The surface we are looking at is one face of a beta sheet, together with the loops and short helical turn along its edge. It belongs to CyaY, an iron-sulfur cluster assembly protein from Shewanella putrefaciens, and the binder that covered it was a nanobody. Every structure here was predicted, and every effect on binding was calculated from those models rather than measured.

Here is the target: MAMTDTEFHQLADDMFQAIESAIETAIDEQDADVDIDASGNVLQLEFVDGSKIVINKQEPLHEIWVATRFGGYHFGFVEGKWLDGRNGGEFMPFVQDSILRQGGIKLSF

And here is the starting nanobody: ELQLVESGGGLVQAGGSLTVSCAASGDIRSILMSGWSRQAPGKERELVAEIFSNGDTYYADTVKGRFTISRDNAKNTLYLQMNSLKPEDTAMYYCAALAENRSGRFYYHWGQGTQVTVSG

Predicted structure:
């Protein structure tokens, strides 16, 4: 059964919302120094060194894409999980690790 | 606002070659990721090739060794060289780019597509 565009947006929005909430908590509880900007299908984080992580929804492909200072990564929804098609890694642990490595901020989901 | 315009599509015989290009214009400071996807009749759109700002590339298994993605940063133009074309490569080819505008915001945009038809 193919994923609908509506189903994709609902599932992807849940992930974006979780990340936004975790960042807000880190700012409030850890004094994390990160700028967050959500606009349409793009969520972008800017860290103190000026580097960014950009997370975006790819509706025609039903994927979430992440760009870090180290590369681009693609996640599709397979069997109830957002998985990287190249290596099978899960989206949320990947984002958590990327934000820790690039921004020094430990997120809790 | 970002605009992406594909060109170079057409009819080509199996075994032939074709280059499609994608010109980006508008409020662009930089392009972080860009690539080509395709959609055949009755099929879902699939990623074909991608190039990241550091030069790293990705290719779908179905096109590895036959297609080459490249870009000309001075012209903000993305290319896909398609060699050894097969009828299965027949599709509408779309470019897309994740671009930073002059305000520092990132936007992802798709072009309108260019048709590639492989006969024979």
């Amino acid at each position: 059964m193919a994923m609908t565009d509506t189903e994709f947006h609902q599932l992807a929005d849940d992930m974006f919302q979780a990340i936004e909430s975790a960042i807000e908590t880190a700012i409030d509880e850890q004094d994390a120094d990160v700028d967050i900007d959500a606009s349409g299908n793009v969520l972008q984080l800017e860290f103190v060194d000026g580097s960014k992580i950009v997370i975006n929804k790819q509706e025609p492909l039903h994927e979430i894409w992440v760009a870090t200072r180290f590369g681009g990564y693609h996640f599709g929804f397979v069997e109830g999980k957002w998985l990287d098609g190249r290596n099978g890694g899960e989206f949320m642990p990947f984002v958590q690790d990327s934000i820790l490595r690039q921004g020094g901020i430990k997120l809790s989901f | 606002e970002l605009q992406l315009v594909e060109s170079g599509g057409g009819l080509v015989q199996a075994g032939g070659s074709l280059t499609v290009s994608c010109a980006a214009s508008g409020d662009i400071r930089s392009i972080l990721m860009s690539g080509w996807s395709r959609q055949a009749p009755g099929k879902e759109r699939e990623l074909v090739a991608e190039i990241f700002s550091n030069g790293d590339t990705y290719y779908a298994d179905t096109v590895k060794g036959r297609f080459t993605i490249s870009r000309d940063n001075a012209k903000n133009t993305l290319y896909l060289q398609m060699n050894s074309l097969k009828p299965e490569d027949t599709a509408m080819y779309y470019c897309a780019a994740l671009a930073e505008n002059r305000s520092g915001r990132f936007y992802y945009h798709w072009g309108q597509g260019t048709q590639v038809t492989v006969s024979g």

At the outset, the binder's CDR1 lay against target W65 and A67, its CDR2 reached G72, H74 and R86, and its CDR3 covered K52, V54 and Q58. Its framework residues R45 and W110 rested on target P60 and L61. Each mutant was made from, and compared with, the best design so far, which I'll call the reference. All swaps were in the binder.

The first mutant combined Y58W in CDR2 with Y108W in CDR3, and its predicted affinity was lower. W58 added target H74 to the tyrosine's contact with R86, while W108 stayed on target Q58 and W65 and hydrogen-bonded to N56. However, CDR3 lost backbone hydrogen bonds to target K52 and Q44, so the larger rings may have been accommodated at the loop's expense.

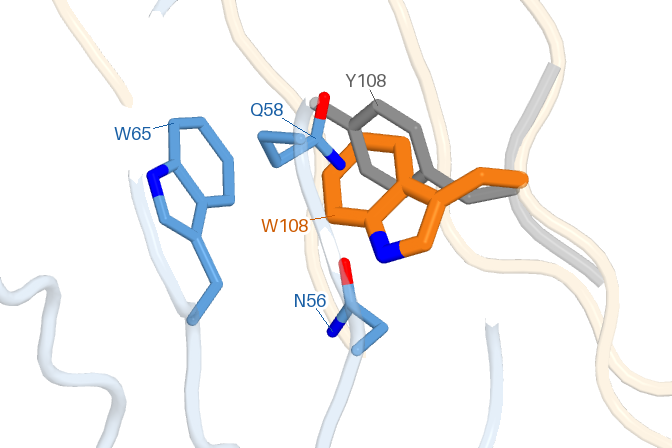
Y108W beside target N56, Q58 and W65, with the old side chain in gray, the new one in orange and target residues in blue. Here and below, any dashes link polar atoms that lie close in one sampled model; the text follows the consensus of the predictions, so the two can differ.

Next came N54L in CDR2 with F106W in CDR3, a pair predicted to be severely damaging. Binder N54 had lacked a steady partner, whereas F106 had lain on target K52 and V54, its backbone bonded to Q44. The model could not place this mutant reliably, so there were no new contacts to interpret.

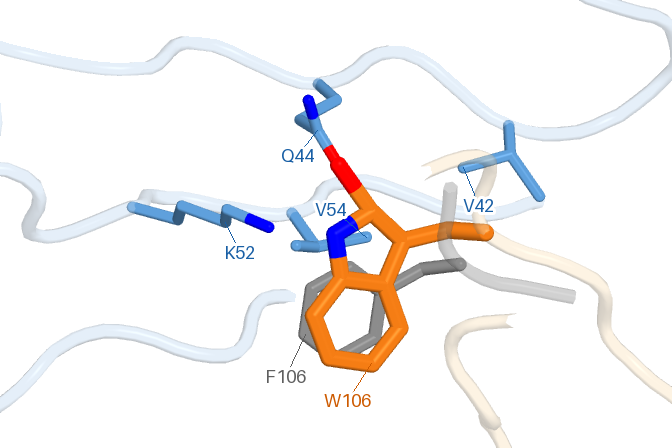
F106W among target V42, Q44, K52 and V54.

With F106Y and Y108T, the nanobody was far less likely to bind, by the model. These swaps altered the ring on target K52 and V54 and removed the one on Q58 and W65. Again the binding position was uncertain, and neither swap could be singled out.

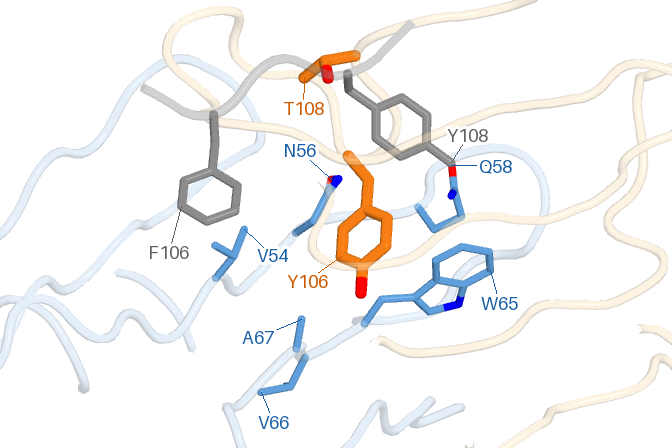
F106Y and Y108T near target V54, N56, Q58 and W65, with the old binder laid onto the new pose.

A lone CDR2 swap, E50T, was expected to reduce affinity. Threonine kept the glutamate's hydrogen bond to target H74 but no longer reached W65. The whole binder shifted, and its M33, R45 and L47 came off target A67, L61 and W65, respectively. New contacts, including those with target Y73, apparently did not compensate.

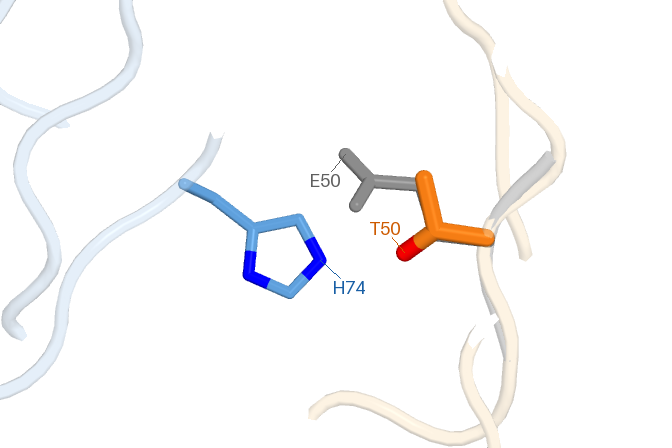
E50T beside target H74, with the old binder superimposed on the new pose.

Y108N, also alone, was favored by the calculation and became the reference. Where tyrosine had leaned on target Q58 and W65, asparagine only grazed the largely polar patch around N56 and Q58. Elsewhere, though, binder L32 gained target V54, L47 gained L61, and Y58 gained H74. My reading is that removing the ring let the rest of the binder settle more closely.

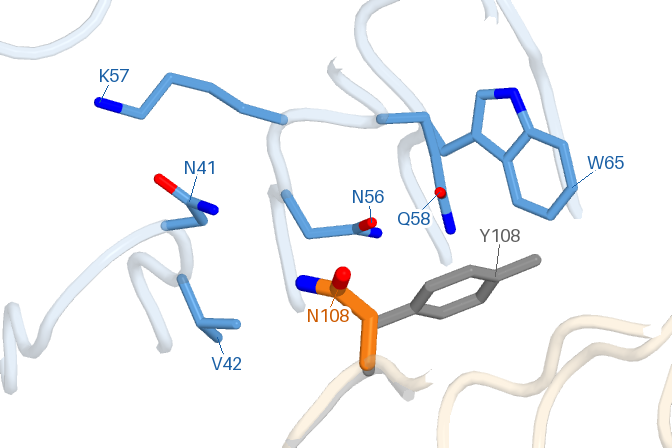
Y108N with target N41, V42, N56, K57, Q58 and W65.

On that background, F52T in CDR2 was predicted to be tolerated, leaving the reference unchanged. Threonine sat on target G72, just as phenylalanine had. Binder E50 gained a salt bridge to target R86, but CDR3 lost its backbone hydrogen bonds to target Q44, perhaps an even trade.

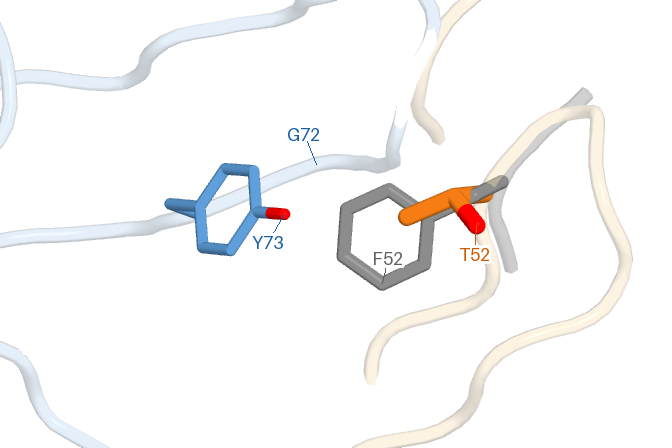
F52T beside target G72 and Y73.

Pairing E50F with the CDR3 swap R105Q lowered predicted affinity. F50 exchanged the hydrogen bond to target H74 for packing against H74 and W65, and Q105 hydrogen-bonded to target D37, which arginine had only brushed. The cost may have lain elsewhere, since binder L32, R45 and L47 each lost a hydrophobic partner.

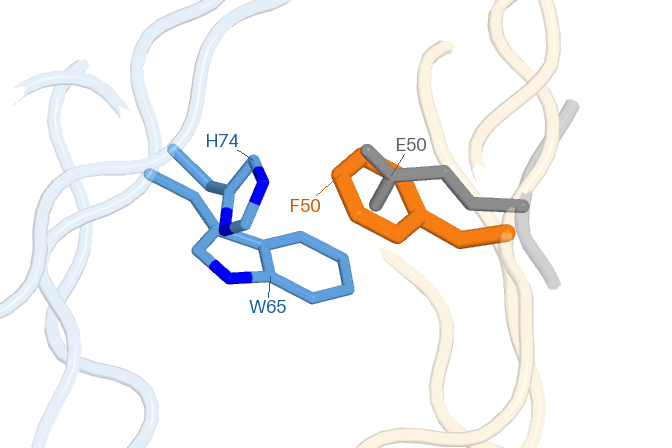
E50F next to target W65 and H74.

E50S with F52Y left predicted affinity about level, and the pair was not kept. Serine gave up the bond to target H74 and found no steady replacement, while tyrosine stayed on target G72 and extended to R86. So that hydrogen bond seemed dispensable, at least in this combination.

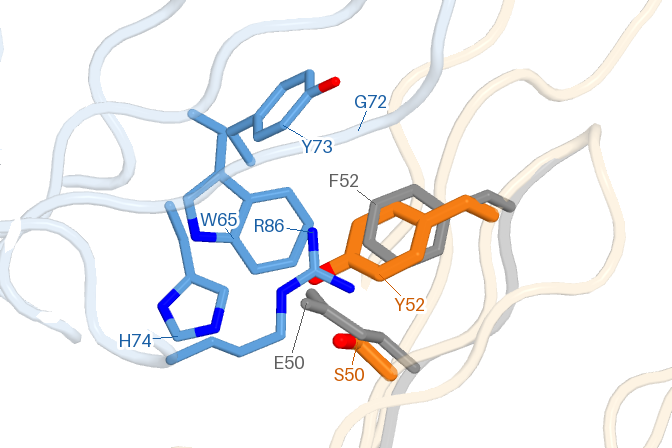
E50S and F52Y with target W65, G72, Y73, H74 and R86.

The calculation disfavored the mutant carrying L32Y in CDR1 and E50L. Like phenylalanine before it, L50 lay against target W65 and H74 without the hydrogen bond. Y32 held target A67 but lost the leucine's contact with V54, and neighboring binder M33 slipped off A67. A poorer CDR1 fit was plausible, although neither swap was tested alone.

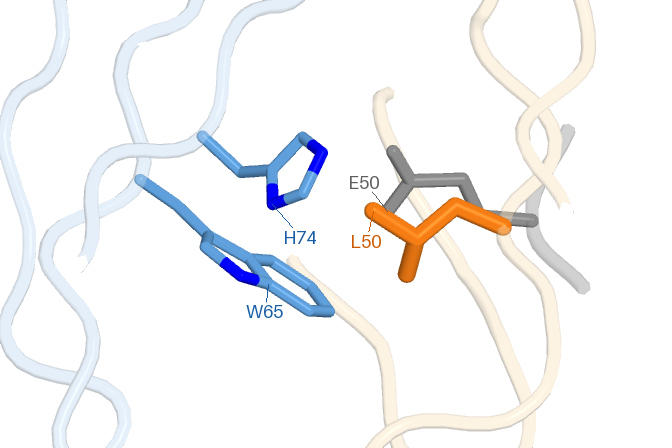
E50L next to target W65 and H74.

Y58S together with F106Q was expected to reduce affinity sharply. Tyrosine had covered target H74 and R86, whereas the short serine scarcely reached R86. Q106 hydrogen-bonded to target Q44 and retained V54, but lost the ring's contact with K52. Binder L32 also left target V54 and A67, suggesting a loosening across the interface.

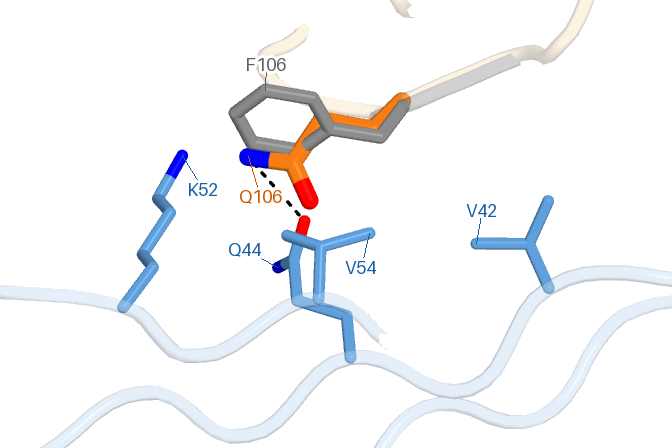
F106Q among target V42, Q44, K52 and V54.

F52T then returned alongside F106N, and this mutant, predicted to be advantageous, became the reference. T52 stayed on target G72, and the salt bridge from binder E50 to target R86 reappeared. N106 gave up target K52 but still touched V54 and hydrogen-bonded to Q44. Because F52T alone had been neutral, the gain pointed to F106N in this setting. Perhaps the small amide secured the link to Q44 that F52T alone had lost.

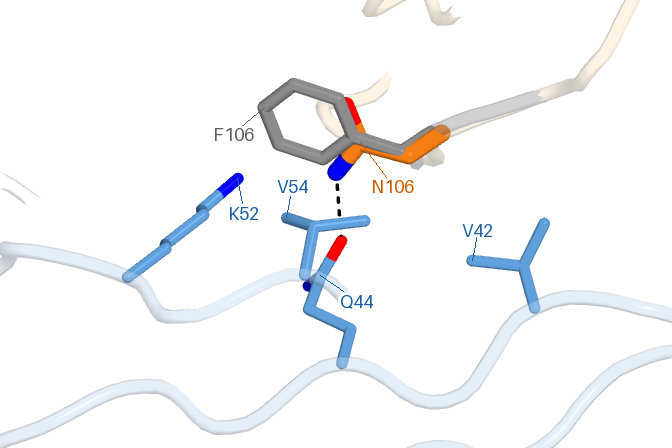
F106N among target V42, Q44, K52 and V54.

From there, E50F with N106W made little difference to predicted affinity, so the reference stood. F50 sacrificed the polar bonds to target H74 and R86 but spread over W65, G72, Y73 and H74. W106 kept the asparagine's partners, target Q44 and V54, and added V42. Broader packing may have offset the lost bonds. Notice, too, that tryptophan could evidently fit at 106, despite its earlier showing with N54L.

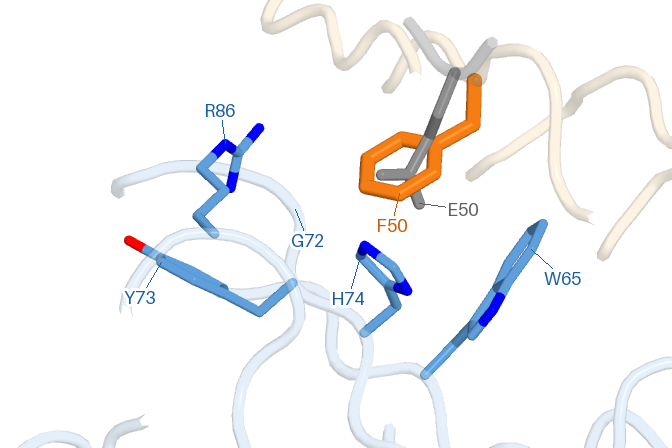
E50F with target W65, G72, Y73, H74 and R86.

M33A in CDR1, combined with the reversal T52F, was strongly disfavored by the calculation. Methionine had stretched across target W65, A67, G72 and Y73, and alanine held none of them. F52 kept target G72 and added G71. Since exchanging phenylalanine and threonine had mattered little before, losing the long, flexible methionine was the likelier cause, though it was not isolated.

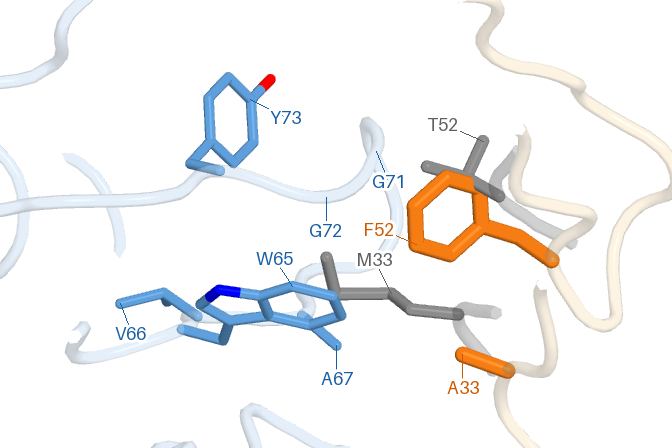
M33A and T52F near target W65, A67, G71, G72 and Y73.

Two CDR3 swaps, N101S and Y107F, were expected to enhance affinity, and both were carried forward. Position 101 had no steady target partner before or after, and F107 lacked even the tyrosine's faint touch on target V42. The contacts did not explain this result.

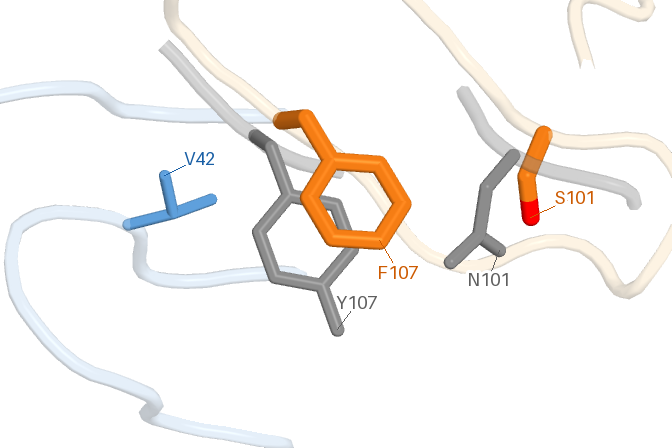
N101S and Y107F with target V42.

That mutant was the best design overall. It carried F52T, N101S, F106N, Y107F and N108 in place of Y108, its interface was modelled with confidence, and its predicted affinity was far higher than at the start.

Here is its sequence: ELQLVESGGGLVQAGGSLTVSCAASGDIRSILMSGWSRQAPGKERELVAEITSNGDTYYADTVKGRFTISRDNAKNTLYLQMNSLKPEDTAMYYCAALAESRSGRNFNHWGQGTQVTVSG

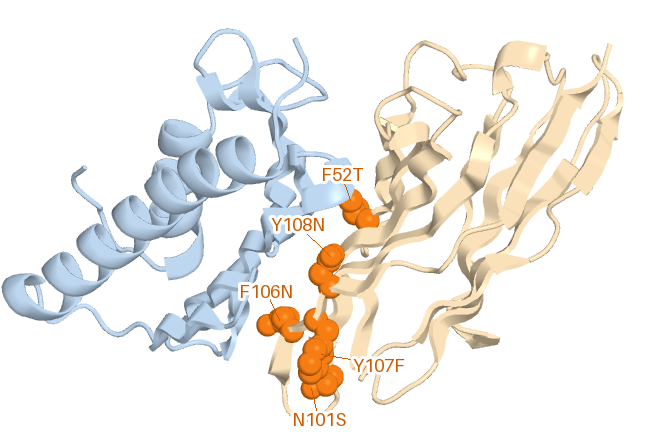
The final complex, with the target in pale blue, the binder in pale orange and side chains that differ from the start as orange spheres.

So what did this target want? The predictions favored a hydrophobic center, with binder L32, M33 and L98 over target V54, W65 and A67, and framework R45, L47 and W110 around target P60 and L61. Beside it they favored small amides: binder N106 bonded to target Q44, and N108, in the final model, to N56 and Q58. Charge pairs joined binder E100 to target K52 and binder E50 to target R86, with the compact T52 on target G72 and the Y58 ring over target H74 and R86.

As for what to avoid, the predictions argued against threonine at binder position 50 and bulky rings at 108, and the other replacements of E50 at best broke even. They also cautioned, though only through paired swaps, against trimming binder M33 or Y58 to side chains too short to reach across the target's surface.